User: The target is chemosensory protein 17 from Ditrysia.

Target sequence: MRSAILLTILALVTMSLAEDAEKKEEKGKENEDKYTDRFDSLNVDEIVANRRLLVPYIKCALDRGRCTPEGKEMKAHIQDAMQTACKKCTDKQKAGARQVVNHIKDNEKIYWDELTNKYDPKGEYKPVYEAFLAGKDPQ

Starting nanobody, numbered sequentially: EVQLVESGGGLVQPGRSLTLSCAASGSLFDDDANGWYRQAPGKQRELVAAIENSWALYADSVKGRFTISRDNAKNSIYLQMNSLRPEDTALYYCARQRSGADDKEYWGQGTQVTVSS

Here is the predicted structure of the unmutated complex.
Amino acid sequence: MRSAILLTILALVTMSLAEDAEKKEEKGKENEDKYTDRFDSLNVDEIVANRRLLVPYIKCALDRGRCTPEGKEMKAHIQDAMQTACKKCTDKQKAGARQVVNHIKDNEKIYWDELTNKYDPKGEYKPVYEAFLAGKDPQ
Amino acid sequence: EVQLVESGGGLVQPGRSLTLSCAASGSLFDDDANGWYRQAPGKQRELVAAIENSWALYADSVKGRFTISRDNAKNSIYLQMNSLRPEDTALYYCARQRSGADDKEYWGQGTQVTVSS
Repeated sequence: MRSAILLTILALVTMSLAEDAEKKEEKGKENEDKYTDRFDSLNVDEIVANRRLLVPYIKCALDRGRCTPEGKEMKAHIQDAMQTACKKCTDKQKAGARQVVNHIKDNEKIYWDELTNKYDPKGEYKPVYEAFLAGKDPQ
Repeated sequence: EVQLVESGGGLVQPGRSLTLSCAASGSLFDDDANGWYRQAPGKQRELVAAIENSWALYADSVKGRFTISRDNAKNSIYLQMNSLRPEDTALYYCARQRSGADDKEYWGQGTQVTVSS
């Protein structure tokens, strides 16, 4: 899920001061927690169009480089998103994930294979995330 | 325009070693990712090892037995394969993801490795 780069997390640091990170309450009865939308304003189109912007996020996910705050948030969720077809993603995060991850899969073959070897080394979740990438979830 | 040429494949007995080489012709290697893949009959092509600068990654099935390396002066990458097993039998390809105008993947034509007693 290099949609990492999606950094669907740039929802802003509007958490600026209000201390709401401590809200550990359940919302709704289906108990769907969503990833933070703090970074959702990230320009995914620009990232996929410019390898110089894309590659640092890939390296962050592979533990080969420093992560921006956006990259750290993305990396923390790669495994869960891959295993659950982005269940905790907002709709915007899902769209961005598909755009960036399909770009990596189609155009960055070696990095894509390195990522899947790191995060799904046994191939156990390939049917799950490939269905998600093709838009055929809920799974 | 990049051409990748693999060499070093062959028929060997289990437990032996081979070194595969992949040389680029008519182009230069970048600092982009380079890798070795293999495809056994009836199987999908799979990553065996990848290298970028000093970082290397290996498929679990070859860790401890295979080593990837790169020689920038010769525009070449290598795969040292030790303790070969029959399941390592495959057509081995080198691949490079090139940065620049087109972001094309470049693949060699492959070199056959057959491990059989």

All structures and outcomes here come from computation, not from measurement. What does p.Glu52Ser in the binder's CDR2 do?

Model: This variant is predicted to bind worse than the starting design, which remains the parent. Glu52 forms salt bridges with target Lys59 and Arg64, and both hydrogen-bonds to and rests against target Tyr111. Serine is probably too short to replace it and has no charge to offer, though the variant cannot be placed reliably on the target.

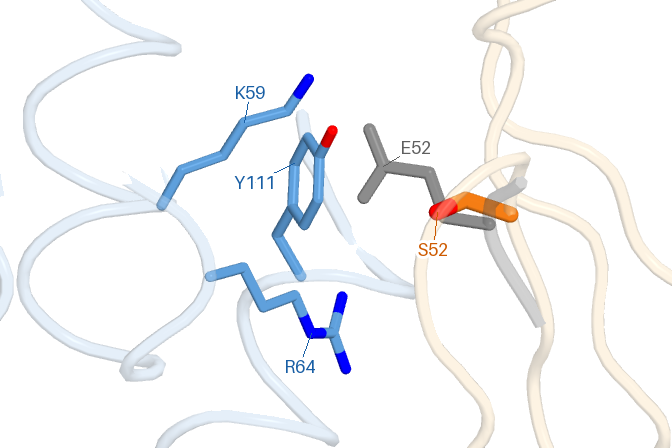
p.Glu52Ser laid onto the parent's pose, with the old side chain gray, the new one orange, and target Lys59, Arg64 and Tyr111 blue. The close-ups each come from a single predicted structure, whose polar contacts are dashed; the text follows the consensus of the predictions, so the two can differ.

User: What about p.Glu52Asp with p.Ser99Tyr and p.Glu105Arg in CDR3?

Model: The combination is a poorer predicted binder, and its pose is uncertain. Aspartate keeps Glu52's charge but shortens its reach. Ser99 only grazes target Arg51, while Glu105 lies against target Lys109, which might repel an arginine. No single substitution can be blamed, and none is kept.

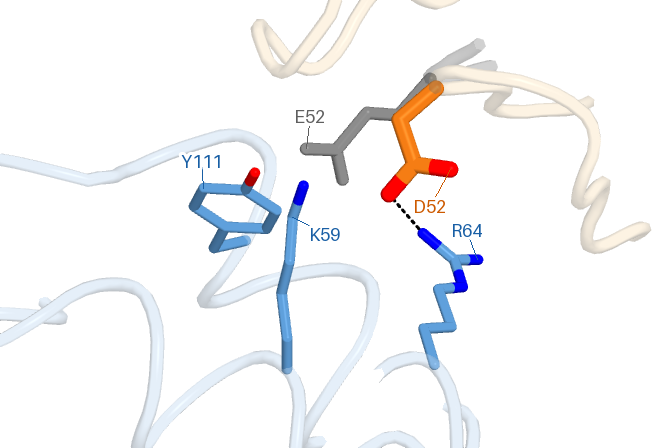
p.Glu52Asp with target Lys59, Arg64 and Tyr111.

User: How does p.Leu57Glu in CDR2 fare?

Model: Predicted binding is about the same, so the parent stays. Leu57 rests against target Glu114 and Asn117. Glutamate trades that packing for a hydrogen bond to Asn117, and the backbone of binder Tyr58 also bonds to that residue. The gains and losses seem to cancel.

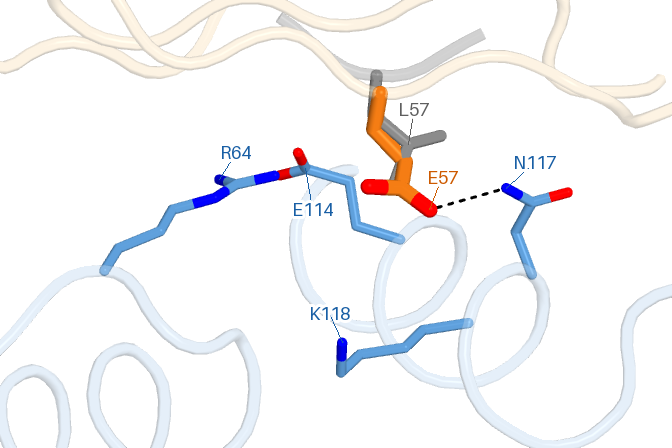
p.Leu57Glu among target Arg64, Glu114, Asn117 and Lys118.

User: And p.Asp32Glu and p.Asn34Asp in CDR1, with p.Trp55Tyr in CDR2?

Model: Together they are predicted to diminish binding and are dropped. In the parent, Asp32 has no steady target contact, Asn34 brushes target Ile110, and Trp55 lies against target Arg64. A smaller ring may cover the arginine less well, but the substitutions are not separated and the modelled complex is unreliable.

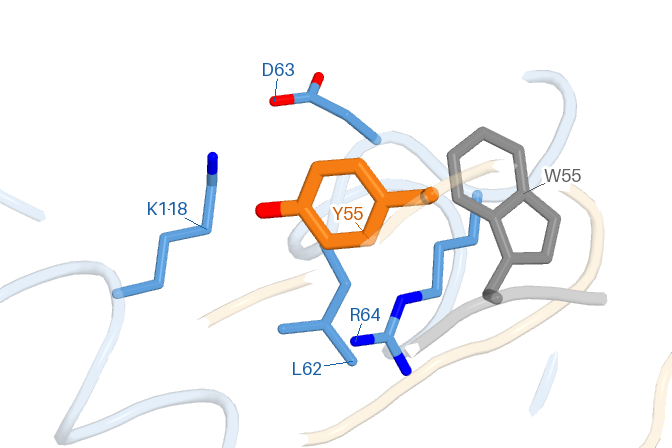
p.Trp55Tyr with target Leu62, Asp63, Arg64 and Lys118.

User: What happens with p.Gln97Leu in CDR3?

Model: It is expected to be a weaker binder, so glutamine stays. Gln97 hydrogen-bonds to the backbone of target Asn107, which leucine's hydrocarbon side chain cannot do. That is a plausible cause, although there is no dependable pose to confirm it.

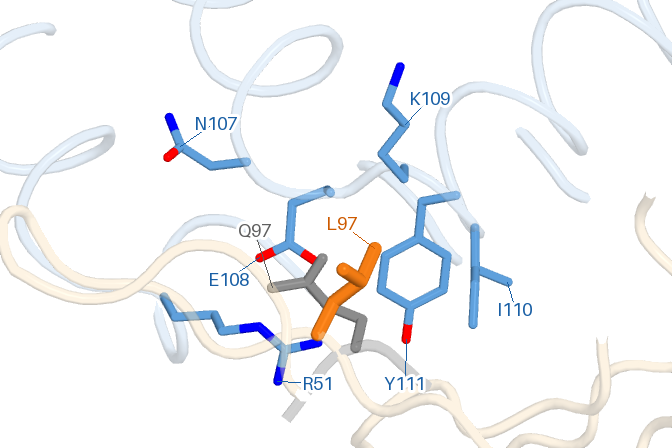
p.Gln97Leu with target Arg51 and Asn107 through Tyr111.

User: What does p.Asp103Tyr in CDR3 do?

Model: This variant is predicted to bind far better and becomes the parent. Asp103 sits against target Arg51, whereas tyrosine settles against target Asn107 and Glu108. The ring offers a broad packing surface, and removing a negative charge near Glu108 may also help.

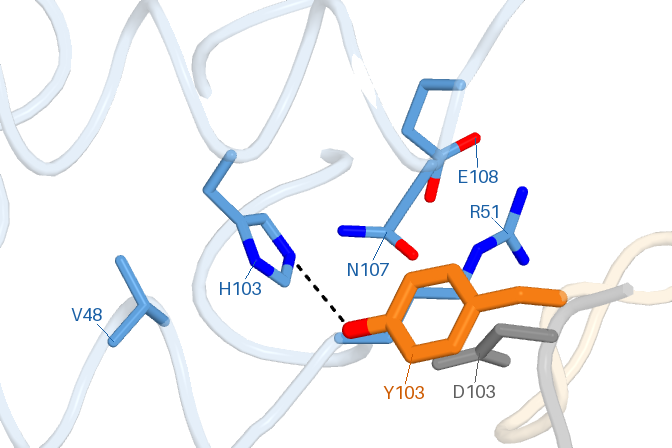
p.Asp103Tyr among target Val48, Arg51, His103, Asn107 and Glu108.

User: On that parent, what about p.Gln97His?

Model: Histidine makes a poorer predicted binder and is not kept. In this parent, Gln97 only skims target Arg51 and Asn107 through Ile110. His97 presses against target Ile110 and Tyr111, and binder Leu47 gains contact with target Asn117. However, binder Ala33 loses Ile110, and binder Glu52 loses its hydrogen bond and packing with Tyr111. The ring appears to make its contacts at its neighbours' expense.

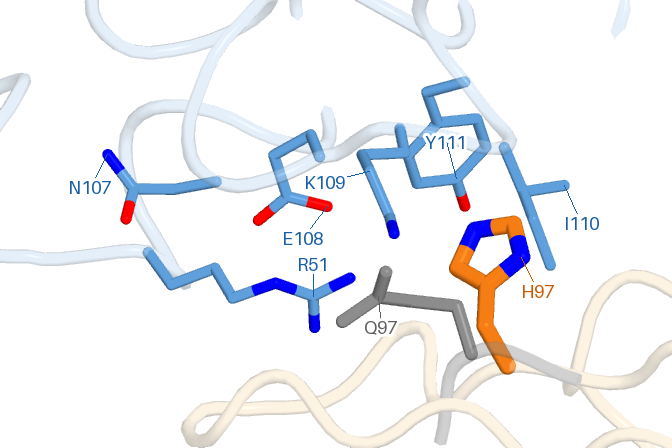
p.Gln97His with target Arg51 and Asn107 through Tyr111.

User: How about p.Ala50Val, p.Glu52Val and p.Trp55Tyr, all in CDR2?

Model: The variant is predicted to bind far worse, with no trustworthy placement, and the parent stands. Valine cannot make Glu52's salt bridges or its hydrogen bond to target Tyr111. The other substitutions add bulk where Ala50 meets target Glu114 and shrink the ring on target Arg64, so any of them could contribute.

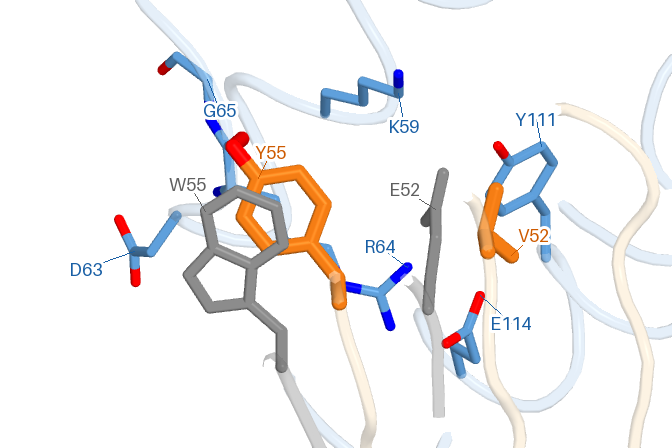
p.Glu52Val and p.Trp55Tyr with target Lys59, Arg64, Tyr111 and Glu114.

User: And p.Gln97Glu?

Model: A much weaker binder is expected, so Gln97 remains. Glutamate has nearly the same shape, which points to charge as the cause, perhaps through repulsion by target Glu108 or loss of the amide's hydrogen-bond donor. Gln97's light contacts do not explain so large a drop, and the variant's pose is unresolved.

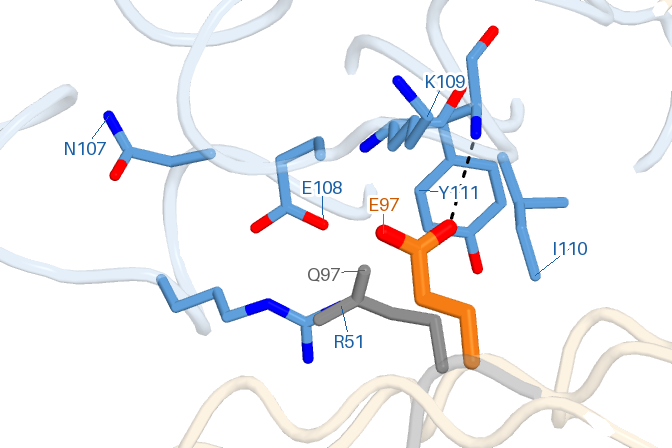
p.Gln97Glu with target Arg51 and Asn107 through Tyr111.

User: What of p.Asp31Glu in CDR1 with p.Trp55Arg and p.Leu57Lys?

Model: This set is predicted to diminish binding sharply and is discarded. In the parent, Asp31 hardly reaches target Lys59, Trp55 leans on target Arg64, and Leu57 meets target Glu114. New positive charges near Arg64 could be repelled, but no credible arrangement emerges to show this.

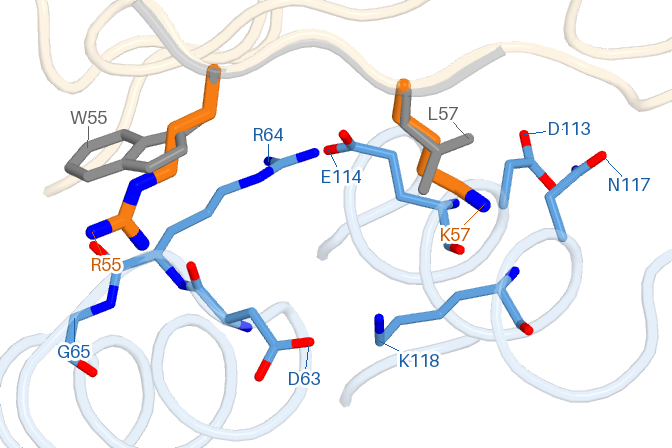
p.Leu57Lys and p.Trp55Arg laid onto the parent's pose, with target Arg64, Glu114, Asn117 and Lys118.

User: How does p.Leu57Thr compare?

Model: It is a better predicted binder and becomes the parent. Where leucine only rests on target Glu114, threonine hydrogen-bonds to target Arg64 and Glu114 and packs against Glu114 and Asn117. The backbone of binder Tyr58 gains a bond to Asn117, and binder Tyr103 bonds to the backbone of target Arg51. A small side chain with both a hydroxyl and a methyl group seems to suit this polar patch, adding hydrogen bonds without giving up packing.

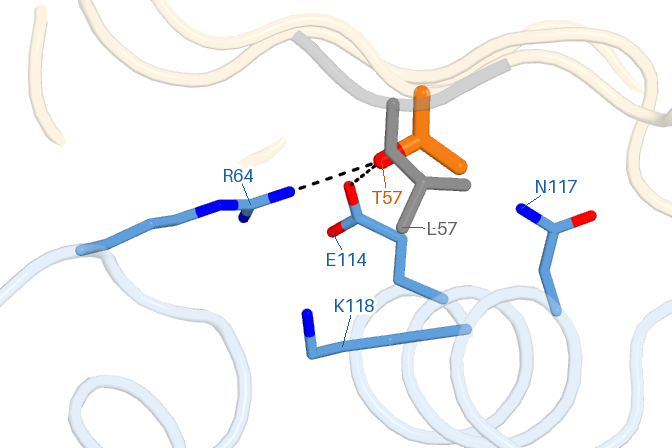
p.Leu57Thr among target Arg64, Glu114, Asn117 and Lys118.

User: What does p.Trp55Glu do there?

Model: It is predicted to bind worse, so tryptophan stays. Packing on target Arg64 gives way to a salt bridge with target Lys59, and the binder shifts. Binder Glu52, Thr57 and Gln97 gain contacts with target Arg51, Arg64 and Glu108 respectively, while binder Ala33, Tyr37 and Ala50 lose their packing against target Ile110, Lys109 and Glu114. The new charge pairs apparently do not repay the looser fit along that helix.

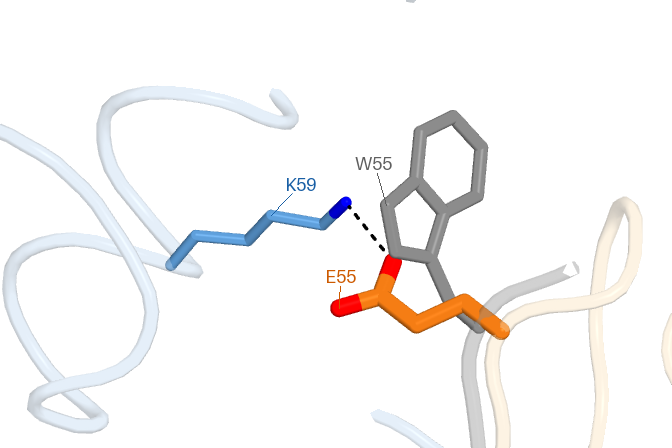
p.Trp55Glu and target Lys59, with the parent laid onto the new pose.

User: What about p.Ala33Val and p.Asn34Leu in CDR1, with p.Tyr103Ser?

Model: Predicted binding is essentially unchanged, and the parent is retained. Val33 keeps the contact with target Ile110 and adds Tyr111, while position 34 still only brushes Ile110. In this parent, Tyr103 packs against target Arg51, His103, Asn107 and Glu108, and hydrogen-bonds to His103 and the backbones of target Val48 and Arg51. Serine keeps only glancing contacts.

Elsewhere, binder Gln97 and Glu105 gain contacts with target Lys109, while binder Thr57 and Tyr58 lose target Asn117. These effects may offset one another.

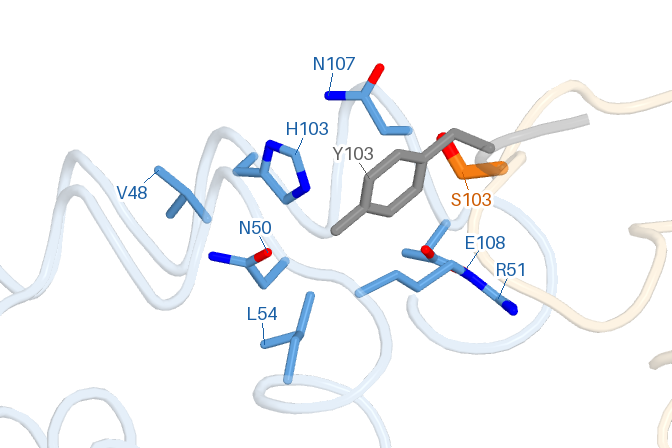
p.Tyr103Ser with target Val48, Arg51, His103, Asn107 and Glu108.

User: And p.Ala50Leu with p.Gly100Gln and p.Tyr103Asp?

Model: This is a far poorer predicted binder, lacks a reliable pose and is not carried forward. Leucine may crowd the spot where Ala50 meets target Glu114. Gly100 in CDR3 bonds through its backbone to target Arg51, possibly in a conformation that glutamine disfavors. Aspartate at 103 also reverses an earlier gain, though each substitution's share is unknown.

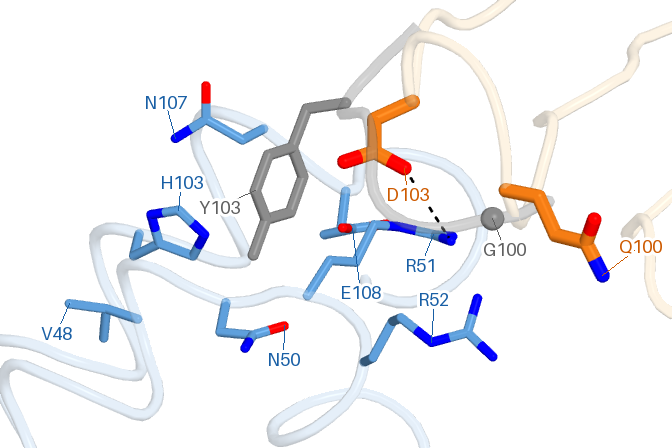
p.Tyr103Asp and p.Gly100Gln with target Arg51, His103, Asn107 and Glu108.

User: How do p.Arg98Thr, p.Ala101Pro and p.Tyr103Ser in CDR3 fare?

Model: They are predicted to boost binding, and the variant becomes the parent. Positions 98 and 101 only graze target Arg51 before and after, while Ser103 rests against Arg51 without tyrosine's wider network. The contacts therefore do not explain the gain. Removing a positive charge near Arg51 or stiffening the loop with proline might help, but neither is tested alone.

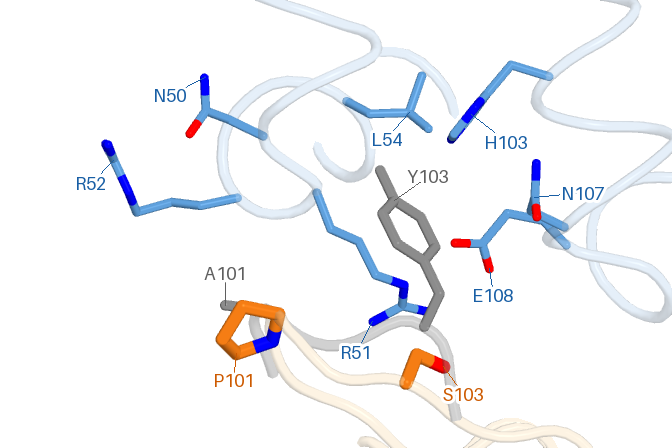
p.Tyr103Ser and p.Ala101Pro with target Arg51, His103, Asn107 and Glu108.

User: Which design ranks highest overall?

Model: The one carrying p.Leu57Thr, p.Arg98Thr, p.Ala101Pro and p.Asp103Ser relative to the start. It is predicted to bind far better than the starting nanobody.

Its sequence: EVQLVESGGGLVQPGRSLTLSCAASGSLFDDDANGWYRQAPGKQRELVAAIENSWATYADSVKGRFTISRDNAKNSIYLQMNSLRPEDTALYYCARQTSGPDSKEYWGQGTQVTVSS

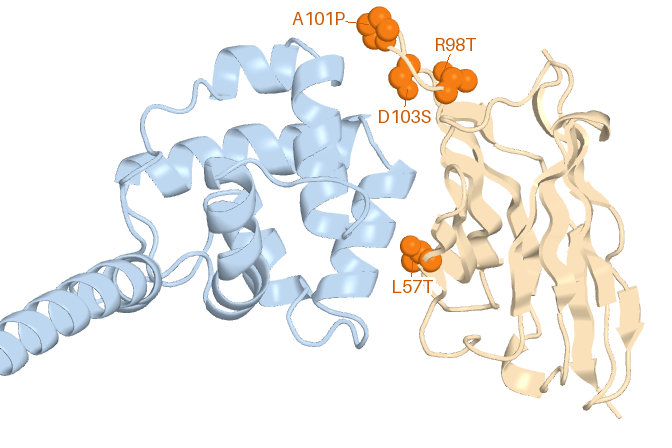
The whole final complex, with the target pale blue, the binder pale orange, and side chains that differ from the start as orange spheres.

User: What does this target want from a binder?

Model: In CDR2, the predictions favor a long acidic Glu52 facing target Lys59, Arg64 and Tyr111, a broad aromatic Trp55 against Arg64, and a small polar Thr57 touching target Arg64, Glu114 and Asn117. Binder Ala33 and Ala50, with framework Tyr37, Leu47 and Trp107, cover the target's helical face of Lys109, Ile110, Asp113 and Glu114, although no variant tests those framework residues.

In CDR3, they favor a neutral amide at 97 for the backbone of target Asn107, with Gly100 retained beside target Arg51. Position 103 does well as tyrosine, or as serine alongside Thr98 and Pro101.

They disfavor serine at 52, glutamate at 55, aspartate at 103, and leucine, histidine or glutamate at 97. Bulk at 50 and positive charges at 55 and 57 also look unfavorable, though that evidence comes only from combined substitutions.